The target is an acyltransferase from Listeria booriae. Its binding site lay across a set of strands and adjoining loops, where aromatic and aliphatic side chains were bordered by asparagines and arginines.

Target sequence: MISWKKWKRIIGVRRVRCYIAIKNLFGTSISIGRGLYFRRNFSIVTLAEGHISIGSNVFFNNNCSVNCCDAITIGNNVMFGENVHLYDHDHRYALGTDLFAEQGYSTAPIIIGNNCWIATNVTILKGTQIGNNVVIGAGCTINQNIPDNTVVTASQHLNIRENTKTYN

Starting minibinder, 72 residues: DDDDEDAFLKFLKTLLKNFVKLVKPKLQKPAQKVYKKAVKFIDDNGGDDDFDDDFWAEMDAYMSELAELAES

Co-folded model of the target and the binder:
Amino acid sequence: MISWKKWKRIIGVRRVRCYIAIKNLFGTSISIGRGLYFRRNFSIVTLAEGHISIGSNVFFNNNCSVNCCDAITIGNNVMFGENVHLYDHDHRYALGTDLFAEQGYSTAPIIIGNNCWIATNVTILKGTQIGNNVVIGAGCTINQNIPDNTVVTASQHLNIRENTKTYN
Amino acid sequence: DDDDEDAFLKFLKTLLKNFVKLVKPKLQKPAQKVYKKAVKFIDDNGGDDDFDDDFWAEMDAYMSELAELAES
Repeated sequence: MISWKKWKRIIGVRRVRCYIAIKNLFGTSISIGRGLYFRRNFSIVTLAEGHISIGSNVFFNNNCSVNCCDAITIGNNVMFGENVHLYDHDHRYALGTDLFAEQGYSTAPIIIGNNCWIATNVTILKGTQIGNNVVIGAGCTINQNIPDNTVVTASQHLNIRENTKTYN
Repeated sequence: DDDDEDAFLKFLKTLLKNFVKLVKPKLQKPAQKVYKKAVKFIDDNGGDDDFDDDFWAEMDAYMSELAELAES
């Protein structure tokens, strides 16, 4: 017997695949293998002529997004924590020209290999190539290439001061 | 479907196992302890069709523990 929560996940995955099939009829390319799972508020968006390729057994926890203008490729057996965002583009911001909103996007493809775990609150920026068997620790912003068989972590340095102000 | 759910639980266990391989030989014993605890947790809770926030918080803890061992 399929429970209500399991049934909602099945319906949600089918709706995303239906959206992808319709979108692909109109000139974009989104390919997703078997075993796609996602929790709440998953977003997959292509703009312009963006191409998204996702392999098999890929999981997105809550509030993840894949935002593609050029190309985003994700391999097989990849797990994303909560609030992970991929952007293969950013807004251009050249001074002395058009408004920022009118300047369009600067793009570079994202590639993520196989057997990766991308932890919670990770942002992956344009042009990033992540190899195979990689762990990206929570809170990282990735804007450089990560070789195979690597663990990436981020350090936090807090400046903590007593509140010594007194007012008379 | 049921086959997809079984494949997903197997994926979680395989992911854990693969990351134990990244841990240096000197630290393999503690890494194996973490792996065994995580697999037991998946077995005890993975048959529940509600993979809630508590389930994923525990998974994140196991993965973080393995990542720390692998980084050492």

The binder laid its first and third helices against target Tyr37, Phe59, Met79 and Trp117, with Arg39 toward one end of the site and Val135 toward the other. All structures and effects on binding described here are a prediction model's presumably sensible estimates, and none was measured.

## Mutant 1: D50L, A67I

In the starting binder, loop residue Asp50 rested against target Lys5, while Ala67 in helix 3 only grazed target Val135 and Val151. The double mutant scored above the start and became the incumbent. Leu50 had no lasting partner, but Ile67 packed against target Trp117 and Val135. Binder Leu22 and Ala70 also reached target Val151, and binder Phe51 met target Arg9. Better filling of the hydrophobic surface probably helped, although neither replacement was tested alone.

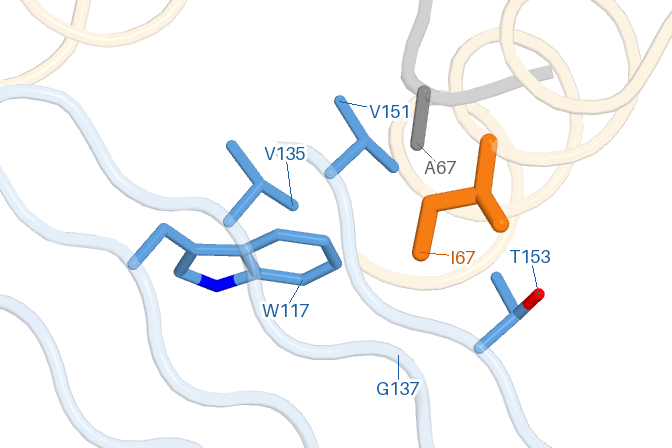
A67I, with the old side chain in gray, the new one in orange, and target Trp117, Val135 and Val151 among the residues in blue. In every panel, a dashed line is a polar contact in that particular model; only those that persist from model to model count as bonds in the text.

## Mutant 2: D4M, D53L, D60L

Three binder aspartates became hydrophobic. Asp4 had made a backbone hydrogen bond to target Tyr37, Asp53 had formed salt bridges with target Arg39 and Arg40, and Asp60 had brushed target Thr120. The mutant was predicted to bind far worse than the incumbent and could not be placed reliably. Losing the salt bridges was a plausible cause, though the other replacements may have contributed.

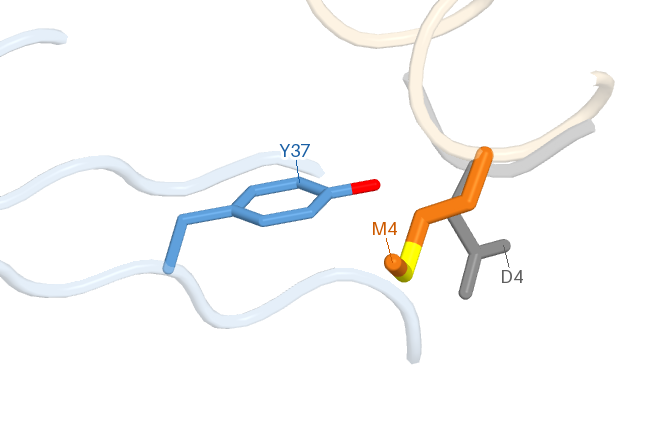
D4M laid onto the incumbent's pose, beside target Tyr37.

## Mutant 3: F19T

Phe19 in binder helix 1 lay against target Trp117 and Val135. With threonine there, the design scored about level with the incumbent, which was retained. Thr19 kept only the Val135 contact, suggesting that the ring's contact with Trp117 was dispensable.

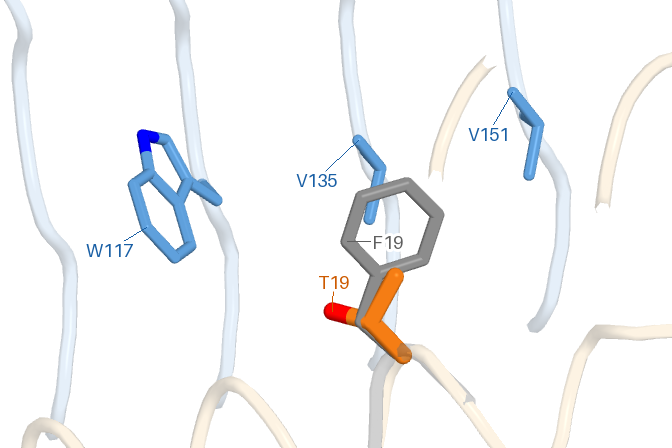
F19T near target Trp117, Val135 and Val151.

## Mutant 4: F11R, D53Y

Binder Phe11 had covered target Asn77, Val78 and Met79, and binder Asp53 had paired with target Arg39 and Arg40. The predicted effect of replacing both was strongly negative, and no dependable pose emerged. A charge introduced beside Met79, the loss of one beside the arginines, or both could have been responsible.

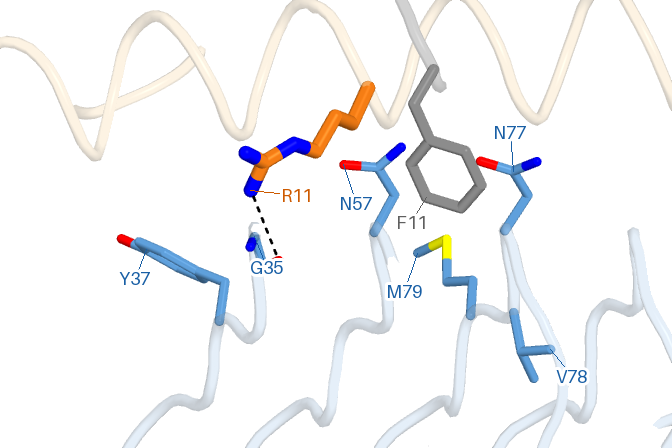
F11R with target Tyr37, Asn77, Val78 and Met79.

## Mutant 5: F8Y, F19W, D52F

On the binder, Phe8 sat against target Tyr37 and Phe59, Phe19 met target Trp117 and Val135, and Asp52 just reached target Arg39. This mutant underperformed badly in silico, leaving no trustworthy contacts to inspect. All three side chains had grown, so crowding was one possibility, as was the cost of burying the new tyrosine hydroxyl.

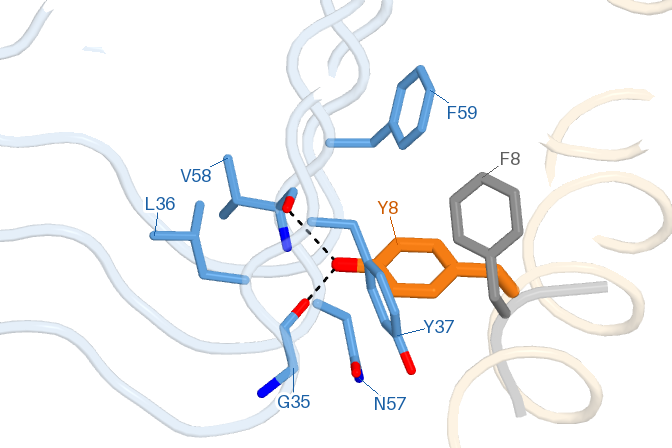
F8Y with target Tyr37, Asn57 and Phe59.

## Mutant 6: D53Q

Here the only residue replaced was Asp53, the helix 3 partner of target Arg39 and Arg40. The mutant scored far below the incumbent, and its position on the target became uncertain. Glutamine can form hydrogen bonds but is neutral and longer, so the arginine pair appeared to need a well-placed negative charge.

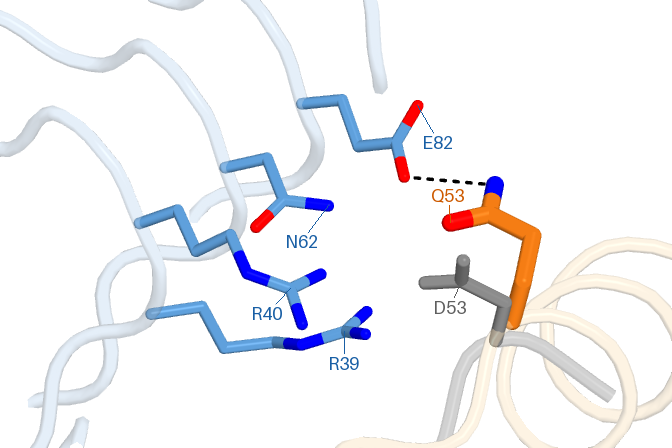
D53Q beside target Arg39, Arg40, Asn62 and Glu82.

## Mutant 7: W56A

Trp56 in binder helix 3 spanned target Arg39, Phe59 and Met79. Cut back to alanine, the design was predicted to bind much worse and had no convincing pose. The broad indole probably served as an anchor, covering a surface that a methyl group could not.

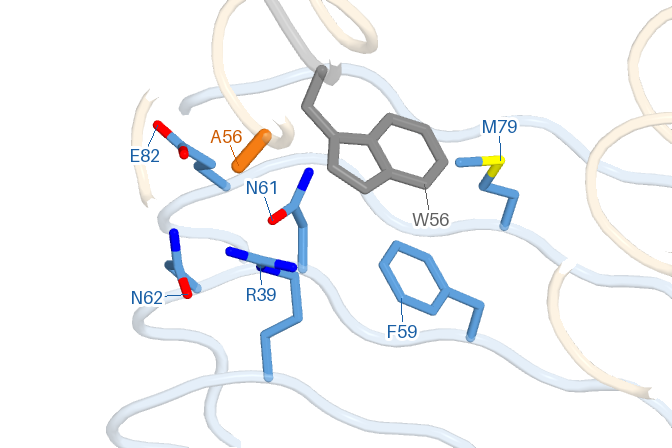
W56A facing target Arg39, Phe59 and Met79.

## Mutant 8: F11L, L15E, I67E

Binder Phe11 had contacted target Asn77, Val78 and Met79; Leu15, target Met79 and Trp117; and Ile67, target Trp117 and Val135. Together the replacements had a large negative predicted effect. The complex could not be modelled with confidence, but two carboxylates facing the hydrophobic patch around Trp117 seemed a likely burden, since stripping water from a charge is costly.

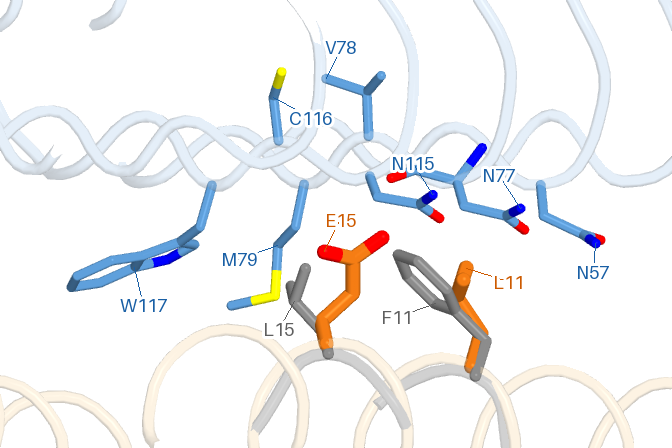
F11L and L15E laid onto the incumbent's pose, with target Asn77, Met79, Asn115 and Trp117.

## Mutant 9: D52L, D53N, D60I

Binder Asp52 and Asp60 made glancing contacts with target Arg39 and Thr120, respectively, whereas Asp53 bridged the target's arginine pair. The mutant fell far below the incumbent in silico, with no reliable placement. Asparagine keeps roughly the shape of aspartate without its charge, so the result fitted the reading of D53Q, although two other acids were lost as well.

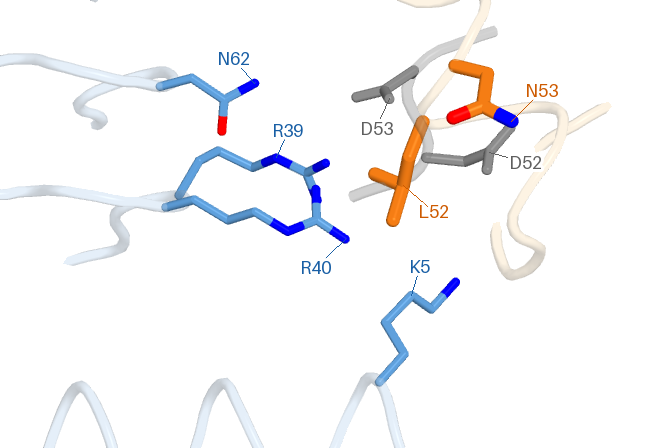
D53N and D52L near target Lys5, Arg39 and Arg40.

## Mutant 10: D4M, N18Y, W56E

In the incumbent, Asp4 had its backbone hydrogen bond to target Tyr37, Asn18 skimmed target Asn115, and Trp56 lay over target Arg39, Phe59 and Met79. Predicted binding was far worse after these replacements, and the pose was unresolved. Given W56A, losing the indole could have been enough by itself.

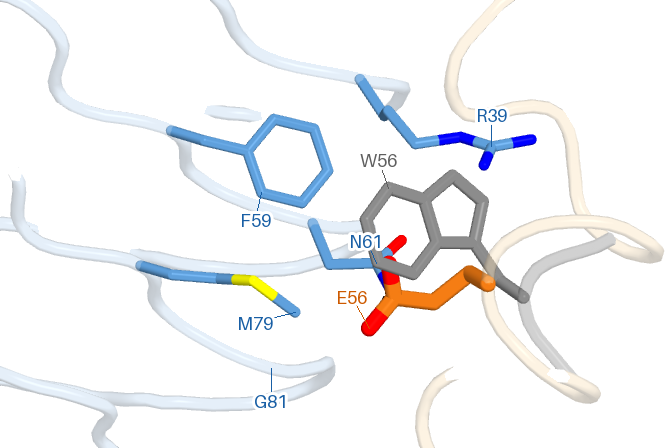
W56E with target Arg39, Phe59 and Met79.

## Mutant 11: L22D, D52Y, A70L

Binder Leu22 touched target Asn149 and Val151, Ala70 shared that valine, and Asp52 lay at the fringe of target Arg39. The mutant underperformed by a wide margin in silico and gave no credible complex. Charge or extra bulk beside Val151 might have disrupted packing, but the three effects could not be separated.

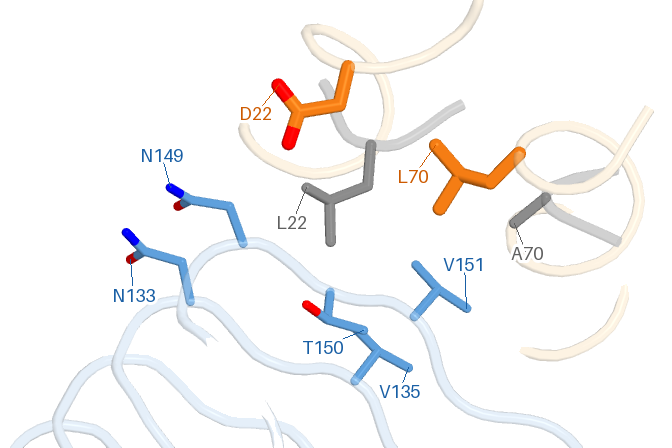
L22D and A70L around target Val135, Asn149 and Val151.

## Mutant 12: F8L

The incumbent was still mutant 1, whose Phe8 rested on target Tyr37 and Phe59. The leucine mutant scored above it and took its place. Leu8 kept both partners, while binder Leu12 gained a contact with target Trp117 and binder Phe19 lost one. The smaller side chain may have let helix 1 settle differently.

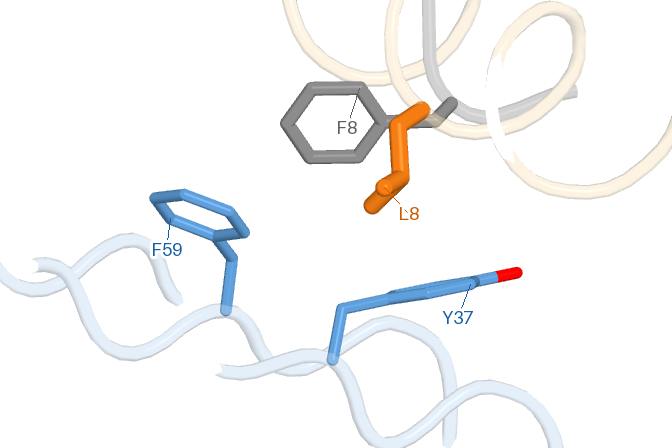
F8L against target Tyr37 and Phe59.

## Mutant 13: F11T

Binder Phe11 now contacted target Asn57, Asn77, Val78 and Met79. Threonine had a large positive predicted effect, and this mutant became the incumbent. Thr11 retained only Asn77 and Met79, but binder Leu15 gained target Cys116 and binder Phe19 gained target Val151. A small, partly polar residue probably suited this asparagine-lined edge and allowed the rest of the helix to fit better.

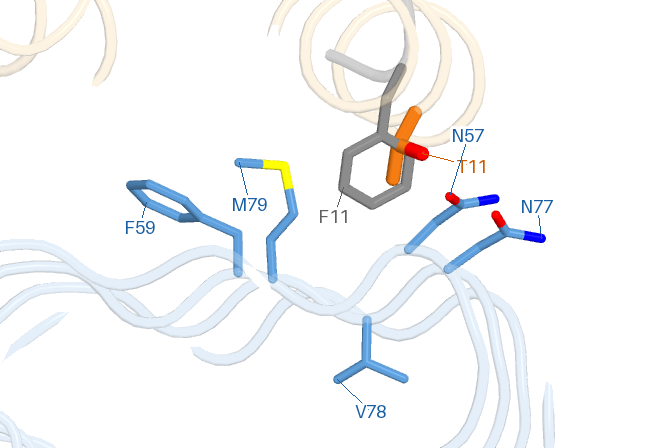
F11T beside target Asn57, Asn77, Val78 and Met79.

## Mutant 14: M59I

Met59 in binder helix 3 made only marginal contact with target Trp117. Isoleucine left predicted binding essentially unchanged, so the incumbent stayed. Ile59 did pack against the tryptophan, but the added contact brought no evident benefit.

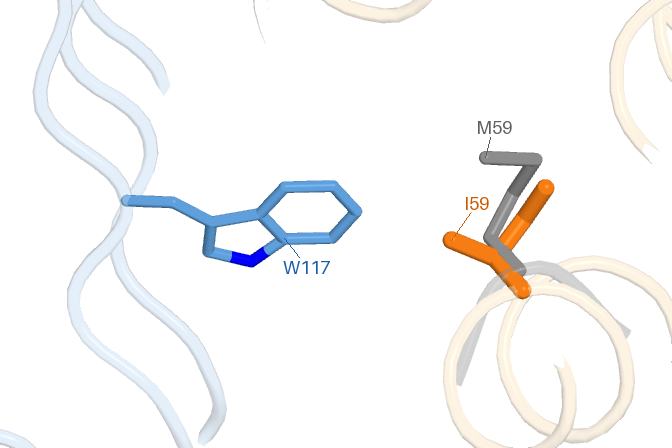
M59I next to target Trp117.

## Mutant 15: Q28K

Gln28 in binder helix 2 had no persistent contact with the target. The predicted effect of lysine was neutral, and it was not kept. Lys28 also found no partner, presumably because the position lay outside the interface.

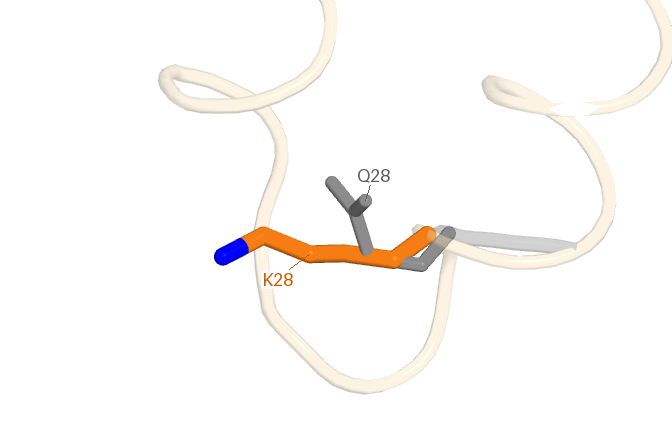
Q28K, with no target residue near enough to draw.

## Mutant 16: F19T, M59I, E71A

Binder Phe19 lay on target Val135 and Val151, Met59 grazed target Trp117, and Glu71 both packed against and hydrogen-bonded to target Thr153. The combination outperformed the incumbent in silico, and all three replacements were carried forward. Thr19 held Val135, while Ile59 only brushed Trp117 and Ala71 scarcely reached Val151 and Thr153. Binder Ile67 picked up target Val135 and Gly137, and binder Leu16 lost target Trp117. Trimming side chains may have let Ile67 seat better. F19T and M59I had each been neutral alone, which pointed toward E71A or a combined effect without distinguishing them.

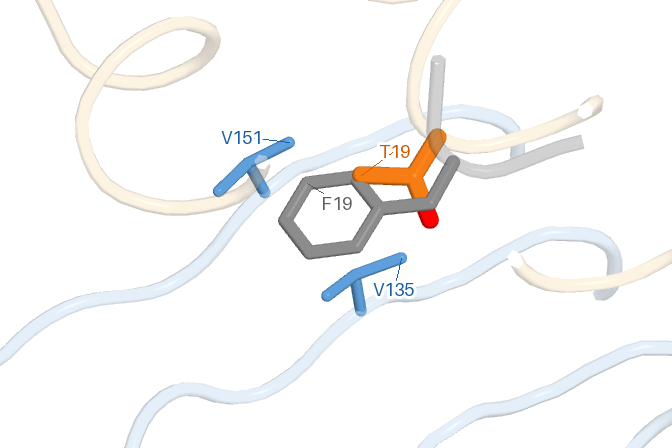
F19T with target Val135 and Val151.

## Mutant 17: D4Y

In this incumbent, Asp4 formed a salt bridge with target Arg34. The tyrosine mutant scored about the same and was not adopted. Tyr4 lay against target Gly35 and Tyr37, so new packing may have offset the lost ion pair.

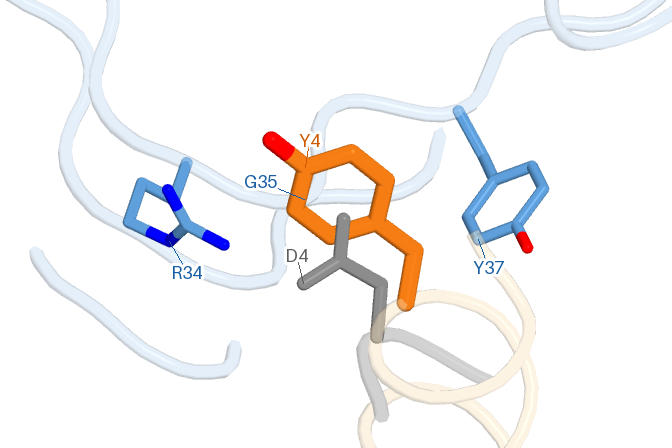
D4Y near target Arg34, Gly35 and Tyr37.

## The resulting design

The best design overall was mutant 16, which carried F8L, F11T, F19T, D50L, M59I, A67I and E71A and was predicted to bind far better than the start.

Its sequence: DDDDEDALLKTLKTLLKNTVKLVKPKLQKPAQKVYKKAVKFIDDNGGDDLFDDDFWAEIDAYMSELIELAAS

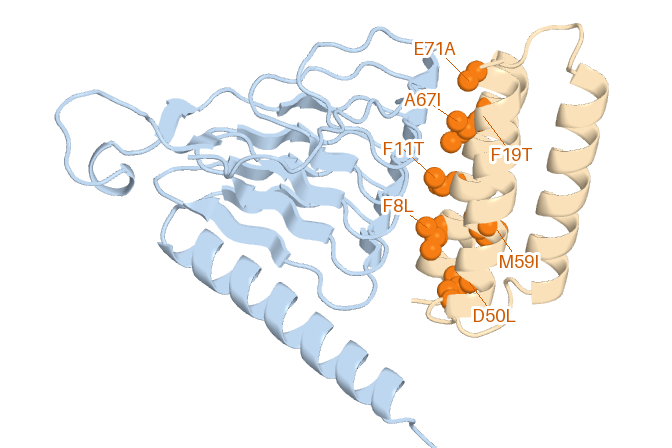
The whole final complex, with the target in pale blue, the binder in pale orange and side chains that differ from the start as orange spheres.

In this confidently modelled interface, two helix 3 residues had the clearest support from single replacements. The predictions favored aspartate at binder position 53, opposite target Arg39 and Arg40, and tryptophan at 56, across target Arg39, Phe59 and Met79. Nearby, binder Phe51 added packing and a backbone hydrogen bond to Arg39, though it was never varied.

Along helix 1, the predictions favored compact side chains over phenylalanine: leucine at 8 against target Tyr37 and Phe59, and threonine at 11, which hydrogen-bonded to target Asn77 in the final model. Nonpolar residues supplied most of the remainder, with binder Leu12, Leu15 and Met63 around target Trp117, Ile67 on target Val135, and Leu22 and Ala70 on target Val151. Binder positions 4, 19, 28 and 59 each tolerated a replacement.

Above all, the predictions argued against neutralizing Asp53 or removing the ring of Trp56. They also favored keeping acids out of positions 15, 22 and 67, although that evidence came only from mutants with several replacements.